A nanobody against bacterial small ribosomal subunit protein uS7

The target was bacterial small ribosomal subunit protein uS7: MPRKGHVRKRDSLLDTRFGNLAVTKFINKVMLDGKKSTAEKIVYEALDKAAEKLGVEPIEVFNKAMENVKPLVEVRSRRVGGATYQVPVEVAPARAQALAIRWIISYSRGKKGMPMNERLSREFIDAYKGEGSSIKKREDTHKMAEANRAFAHYRW

The starting nanobody, numbered sequentially rather than by an antibody scheme, was: DVQLVESGGGSVQAGGSLRLSCAASGRISDNFKSAWFRQAPGKEREFVVAIMLALGLKSYADSVKGRFTISVDNAKDTVYLQMNSLKPEDTAVYYCAAKSRNRDGDDGTSYWGLGTQVTVSS

A model of the two together, with the target as the first chain:
């Protein structure tokens, strides 16, 4: 339950526009130097631009892009008999969300020649369509798990 | 808790086929992986085949590649093992196994069936 009238640094004080925890976490990860209002403006503008191009509501852009980017499996290093192996593991929901947020932001920041709201907008549009760098990262993550399928029976 | 019940075991001549079924008491979609293992008399339990359900990734032991096929029917919460071109060396008790989701996705709870006997005669 959120606190009345008080802001806590790590609390899930919901974003002012959508009241959505995942959007709030995304804004916090975009934020630089504690400038939350600047990060909110950037994210809302990006979603609005993407929504206009896609012909849907801004929250629908966010939700579908996030769901499309979330990985299902990844590899983790495990030690067996003194050797290290890459073992396919399921990605827990909280981690899948964190990875999707991280990838969308990092690949947006890697774009050049435009402000951050435009960078995020393009990445959101691509992710919504099942395309773009964040989706490519998800696919590569899954391909790494497939390449290591021989260890799928690890620790039964 | 998930209960696993194997069926379809029996006796067959070399070169024959059998289809094992593993019925789960819970939804298979809640499981992270399903597998078949086997244990011959006097030997340790050995891996036969596994499937990671999220991506449908299949892994077969070398000794059964090309002869055995794992499949899943989500509507029936059942895992199948189609065994073709059976050899006397395939004689064993076959166990169905499943691993549920847990915490941070690394180790779920493992569930094992009681096993079904497969006997392949020369």
């Amino acid at each position: 339950m959120p606190r009345k009238g008080h802001v806590r640094k790590r609390d899930s004080l919901l974003d002012t526009r959508f009241g959505n925890l995942a959007v709030t976490k995304f804004i916090n990860k975009v934020m630089l130097d504690g400038k939350k209002s600047t990060a909110e403006k950037i994210v809302y503008e990006a979603l609005d631009k993407a929504a206009e191009k896609l012909g849907v509501e801004p929250i629908e852009v966010f939700n579908k892009a996030m769901e499309n980017v979330k990985p299902l499996v990844e590899v983790r290093s495990r030690r067996v008999g003194g050797a290290t192996y890459q073992v396919p593991v399921e990605v827990a929901p909280a981690r899948a969300q964190a990875l999707a947020i991280r990838w969308i932001i990092s690949y947006s920041r890697g774009k050049k020649g435009m402000p951050m709201n435009e960078r995020l907008s393009r990445e959101f549009i691509d992710a919504y369509k099942g395309e773009g760098s964040s989706i490519k990262k998800r696919e590569d993550t899954h391909k790494m798990a497939e390449a290591n399928r021989a260890f799928a029976h690890y620790r039964w | 808790d998930v209960q696993l019940v194997e069926s379809g075991g029996g006796s067959v001549q070399a070169g024959g086929s059998l289809r094992l079924s593993c019925a789960a008491s819970g939804r298979i979609s809640d499981n992270f992986k399903s597998a078949w293992f086997r244990q011959a008399p006097g030997k340790e339990r050995e891996f036969v085949v596994a499937i990671m359900l999220a991506l449908g990734l299949k892994s077969y032991a070398d000794s059964v590649k090309g002869r055995f096929t794992i499949s899943v029917d989500n509507a029936k919460d059942t895992v199948y093992l189609q065994m073709n071109s059976l050899k006397p060396e395939d004689t064993a008790v076959y166990y169905c196994a499943a691993k549920s989701r847990n915490r941070d996705g690394d180790d779920g709870t493992s569930y094992w069936g009681l096993g079904t006997q497969v006997t392949v005669s020369s």

All structures and binding effects described here were computed, not measured.

In the first step, the A50V variant was predicted to gain affinity over the starting design. Ala50, in the binder's CDR2, had made no lasting contact, whereas valine reached the target's Ala152 and His153. Binder Ser59 also settled against target Arg149. The two added methyl groups probably filled a small gap, and this variant became the incumbent.

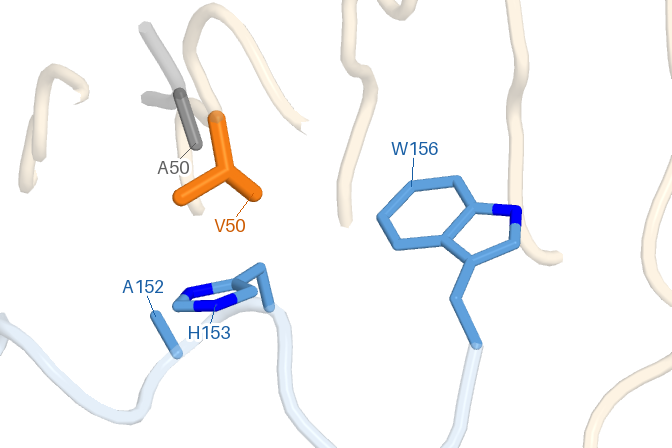
A50V is shown with the old side chain in gray, the new one in orange, and target Ala152, His153 and Trp156 in blue. In every panel, a dashed line is a polar contact in that particular model; the description keeps to bonds found in a majority of the models.

For L57W+G105R, the forecast was essentially unchanged binding. In CDR2, Leu57 had rested on target Ala145 and Glu146; tryptophan kept Glu146 and spread to Pro88, Arg149 and Ala152. Arginine, replacing a CDR3 glycine without steady contacts, only grazed target Ala92. Binder Met52 meanwhile lost target Pro88 and Val89, so gains and losses may have cancelled. The incumbent stayed.

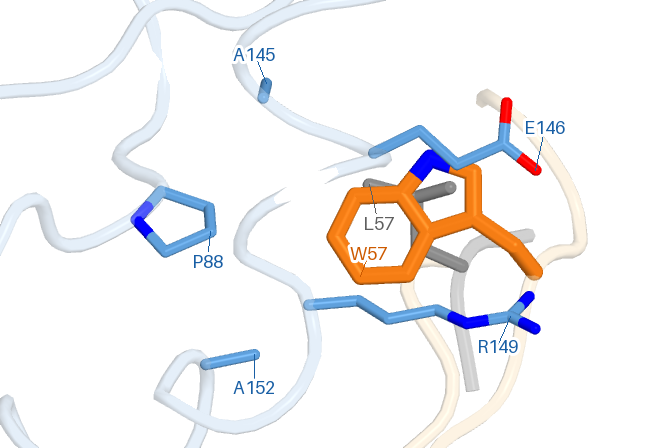
L57W is shown with target Pro88, Ala145, Glu146, Arg149 and Ala152.

Carrying R103Y, the binder was expected to attach about as firmly as the incumbent. The CDR3 arginine had brushed target Ala92, and tyrosine lay against target Pro93 instead. That contact apparently added little, and the substitution was dropped.

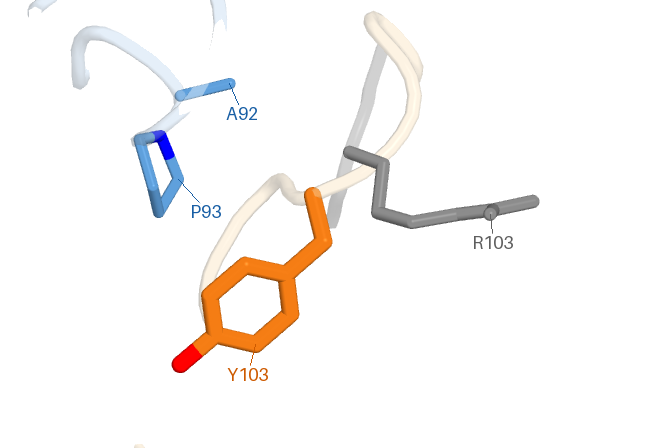
R103Y is shown with target Ala92 and Pro93.

When the binder took on K33R+R101N, the computed result was an improvement in binding. In CDR1, Lys33 had hydrogen-bonded to the backbone of target Ala152 and leaned on target Trp156. Arginine kept both contacts and added a hydrogen bond to the target's Pro88 backbone and a salt bridge to its Glu90, as befits a broad guanidinium group able to serve several acceptors. In CDR3, Arg101's salt bridge to that glutamate gave way to a hydrogen bond from asparagine to its backbone. Neither substitution could be credited alone, and both entered the incumbent.

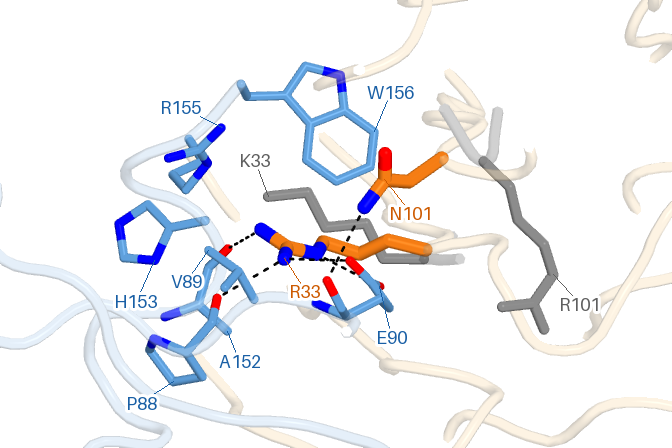
K33R+R101N is shown with target residues including Pro88, Glu90, Ala152 and Trp156.

In the M52S+D107N variant, predicted recognition was far poorer than in the incumbent. Met52 of CDR2 had covered a largely nonpolar target patch formed by Val73, Pro88, Val89, Glu90 and Ala152, where serine offered only a hydrogen bond to Glu90. In CDR3, neutral asparagine gave up Asp107's salt bridge to target Arg155. Lost hydrophobic burial, lost charge pairing or both could have been responsible, and the pair was rejected.

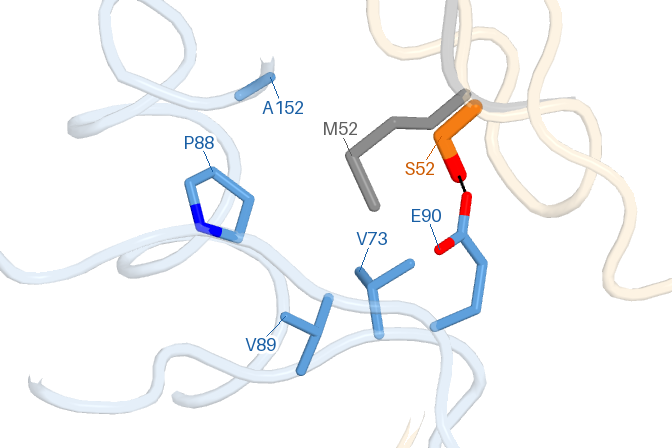
M52S is shown with target Val73, Pro88, Val89, Glu90 and Ala152.

Introducing R103Y again, now into the newer incumbent, left modelled binding about the same. Arg103 had no stable partner here, while tyrosine met target Ala92 and Pro93, and binder Lys99 slipped off target Arg155. The added ring again brought no net benefit and was not kept.

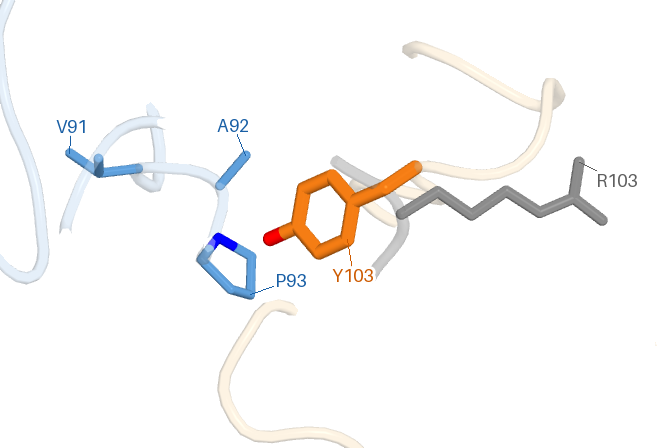
R103Y is shown with target Val91, Ala92 and Pro93.

The A97P variant was predicted to lose affinity. Both alanine and proline at this CDR3 position touched target Trp156, but CDR2 lost contacts with target Ala145, Arg149 and Ala152. Proline restricts the backbone and lacks an amide hydrogen, so it may have altered how the binder sat. Alanine was retained.

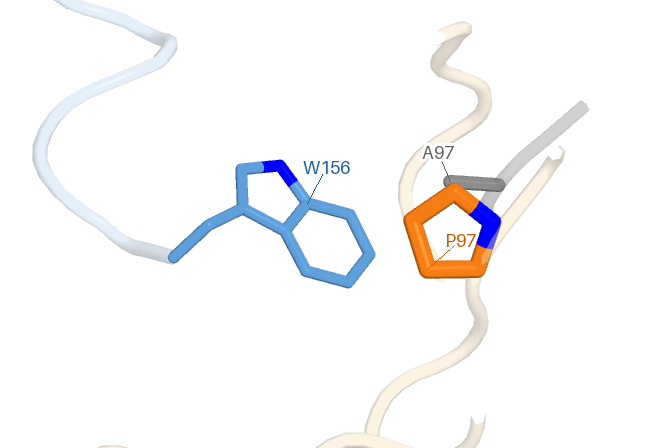
A97P is shown with target Trp156.

For R33W+D107Q, the short verdict was weaker predicted binding. Tryptophan lay against target Pro88, Ala152, Arg155 and Trp156 and hydrogen-bonded to Glu90, but lacked arginine's salt bridge and its bonds to the target backbone. Glutamine lost Asp107's salt bridge to target Arg155, and binder Met52 left much of its patch. Aromatic surface seemed a poor exchange for these interactions, although the two substitutions were not separated. Neither was kept.

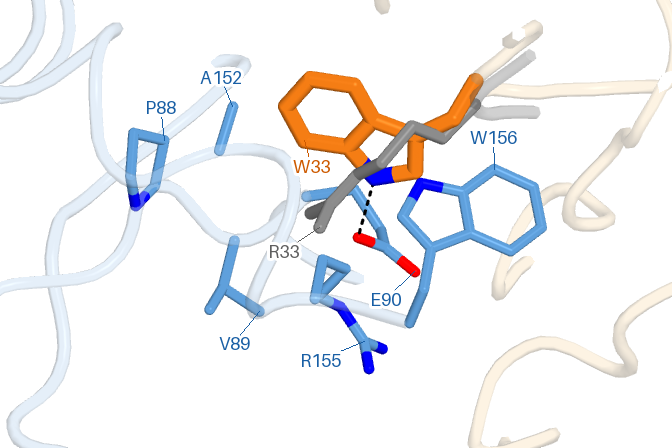
R33W is shown with target residues including Pro88, Glu90, Ala152, Arg155 and Trp156.

Carrying M52V+A97Y+D104Y, the binder was expected to attach less firmly. Of methionine's target partners, the shorter valine kept only Val73 and Glu90. Tyr97 touched target Trp156 as alanine had, but binder Arg33 lost its contact with that residue. Position 104 in CDR3 remained marginal, trading faint contact with target Ala92 and Ala94 for faint contact with Arg76. Too little reach at 52 or too much bulk at 97 could have explained the decline, and the incumbent stood.

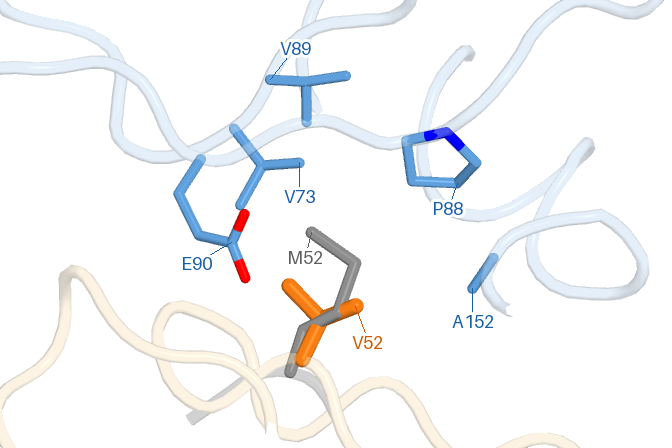
M52V is shown with target Val73, Pro88, Val89, Glu90 and Ala152.

When the binder took on G105I, the computed result was a loss of binding. Isoleucine reached target Arg155, where glycine had held nothing steadily. Despite some gains elsewhere, binder Lys58 lost a backbone hydrogen bond to target Arg149, and binder Ser59 lost its packing there. The loop may have accommodated a β-branched residue poorly, since flexible arginine had seemed tolerable in an earlier pair. Glycine stayed.

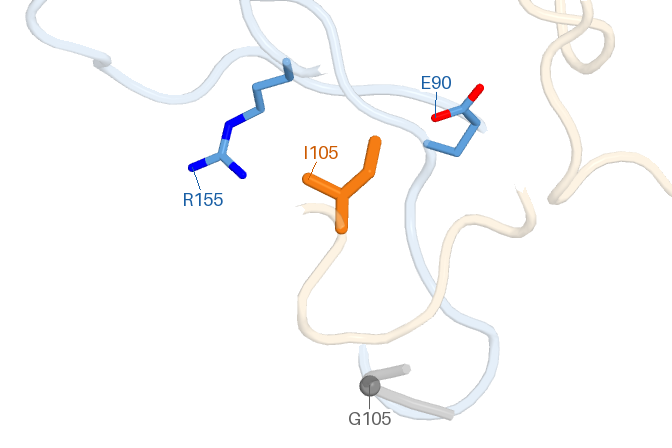
G105I is shown with target Glu90 and Arg155, the old binder superimposed on the new pose.

In the N101I variant, modelled recognition fell below that of the incumbent. Isoleucine rested against target Glu90, but its side chain could not replace asparagine's hydrogen bond to that residue's backbone. CDR2 also lost contacts with target Arg149 and Ala152, while binder Gly105 gained backbone hydrogen bonds to target Arg76 and Arg155. The position appeared to favor a polar donor, and asparagine was retained.

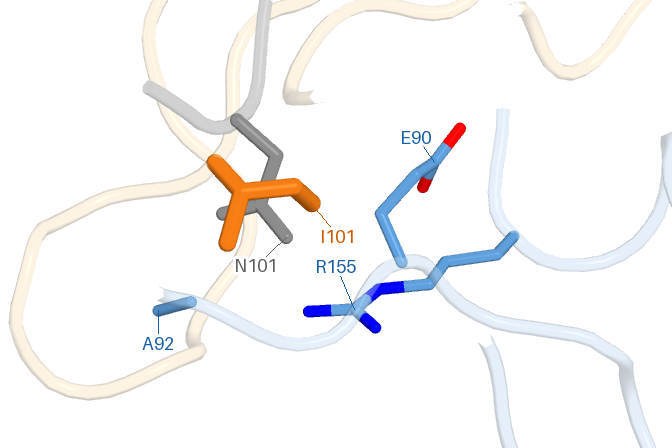
N101I is shown with target Glu90, Ala92 and Arg155.

Introducing D30H was predicted to leave binding about where it was. Aspartate and histidine at this CDR1 position each only skimmed target Glu90, which probably explained the indifference. The substitution was set aside.

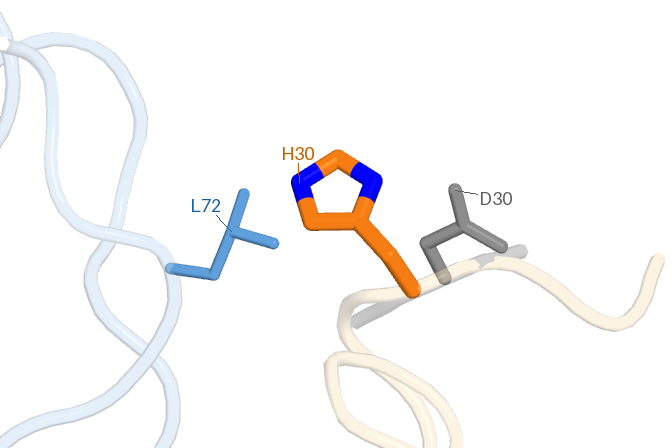
D30H is shown with target Leu72.

The S34F+S110P variant was expected roughly to keep the incumbent's affinity. Ser34 in CDR1 and Ser110 in CDR3 had both been at the fringe of target Trp156; proline remained there, and phenylalanine found no consistent partner. Contacts gained elsewhere with target Ala150 and His153 came with losses at Glu90, Arg149 and Ala152. The incumbent was unchanged.

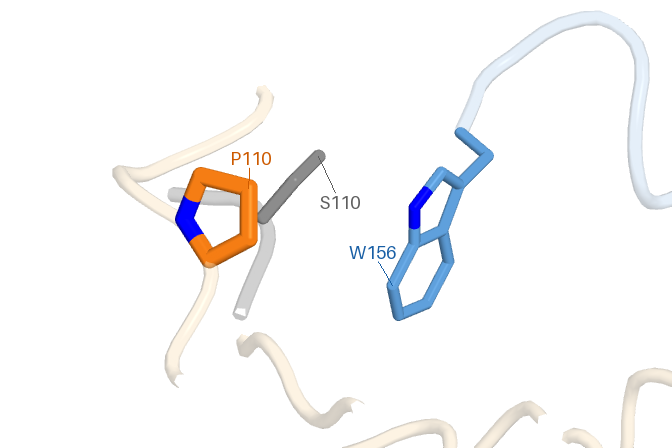
S110P is shown with target Trp156.

For S34F+A97S+S110P, the forecast was better binding. Serine preserved Ala97's packing against target Trp156 and added a hydrogen bond to it. Binder Pro110 and Val50 now also closed on that tryptophan, while Phe34 hardly met it. Some contacts lapsed, including binder Ser59's bond to the backbone of target Arg149. Comparison with the preceding step pointed to A97S, at least alongside the other two substitutions, probably because its small hydroxyl supplied a polar partner without crowding. All three entered the incumbent.

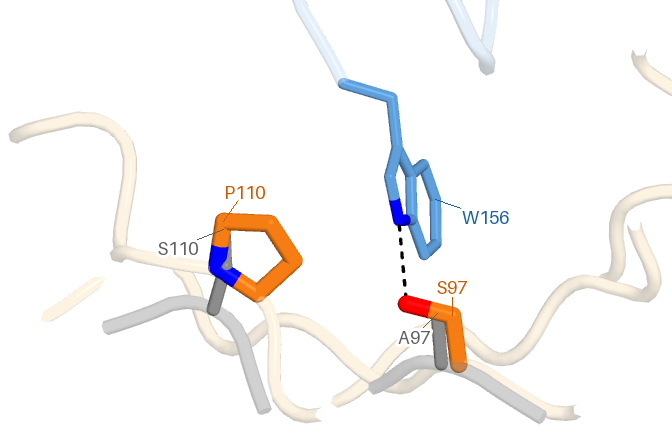
A97S+S110P is shown with target Trp156.

Carrying F32R+K58I+S97R, the binder was predicted to hold the target less firmly. Arg32 in CDR1 met target Glu90 more fully than phenylalanine had, while position 58 in CDR2 only brushed target Arg149 before and after. Arg97 still touched target Trp156 but lacked serine's hydrogen bond, and binder Arg33 lost its bond to the backbone of target Pro88. Crowding at 97 was a plausible cause, though not an isolated one, and the set was rejected.

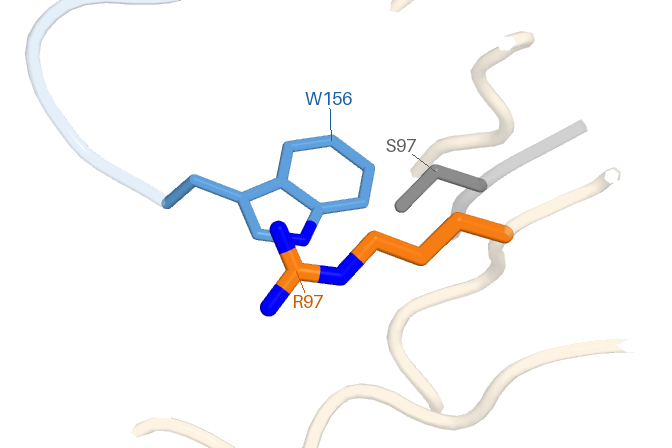
S97R is shown with target Trp156.

When the binder took on V50P+L55F, the computed result was a large loss of binding. Proline kept target Ala152 but gave up valine's contacts with His153 and Trp156. In CDR2, phenylalanine added target Leu72 and Glu146 to leucine's partners, Val73 and His142. Binder Arg33, however, lost its salt bridge to target Glu90 and its bond to the Pro88 backbone. Proline may have distorted the base of the loop, or the larger ring may have shifted the binder. Neither was adopted.

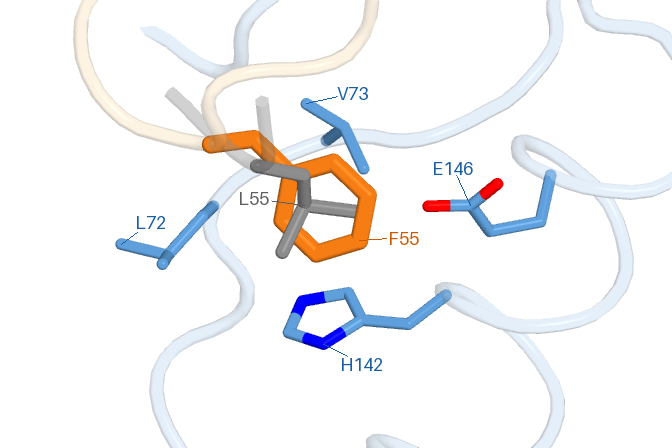
L55F is shown with target Leu72, Val73, His142 and Glu146.

The best design overall carried K33R+S34F+A50V+A97S+R101N+S110P. It was predicted to bind far better than the starting nanobody, with a confidently modelled interface.

Its sequence was: DVQLVESGGGSVQAGGSLRLSCAASGRISDNFRFAWFRQAPGKEREFVVVIMLALGLKSYADSVKGRFTISVDNAKDTVYLQMNSLKPEDTAVYYCSAKSNNRDGDDGTPYWGLGTQVTVSS

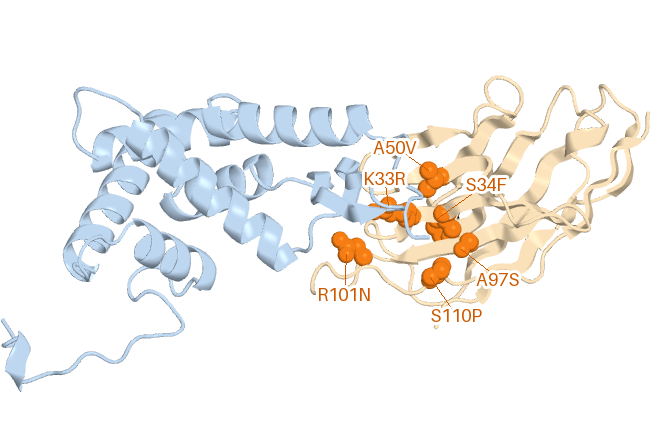
The whole final complex is shown with the target in pale blue, the binder in pale orange, and the side chains that differ from the start as orange spheres.

Taken together, the predictions favored a binder that enclosed the target's terminal Trp156, supplied polar partners around its Glu90, and covered the nonpolar surface nearby. Binder Ala35, Phe37, Lys99, Pro110 and Trp112 lined the tryptophan's site, along with a small hydrogen-bonding serine at 97 and a compact valine at 50 that also reached target Ala152 and His153. Around target Glu90, the preferred pairing was arginine at 33, for charge and backbone hydrogen bonds, with asparagine at 101. A long, flexible, nonpolar methionine at 52 suited the target's Val73, Pro88 and Val89, while leucines at 55 and 57 covered the helix bearing target His142, Ala145 and Glu146. An acidic residue at 107 paired with target Arg155 or, in the final model, Arg78, though its contribution was never tested alone.

The predictions disfavored proline at 97 and isoleucine at 101 or 105. With less certainty, because they came in combinations, they also disfavored shortening residue 52, neutralizing 107, placing bulky residues at 97 or tryptophan at 33, and pairing proline at 50 with phenylalanine at 55. Substitutions at the peripheral positions 30 and 103 made little difference, and larger side chains brought no predicted gain when their new contacts came at the expense of established ones.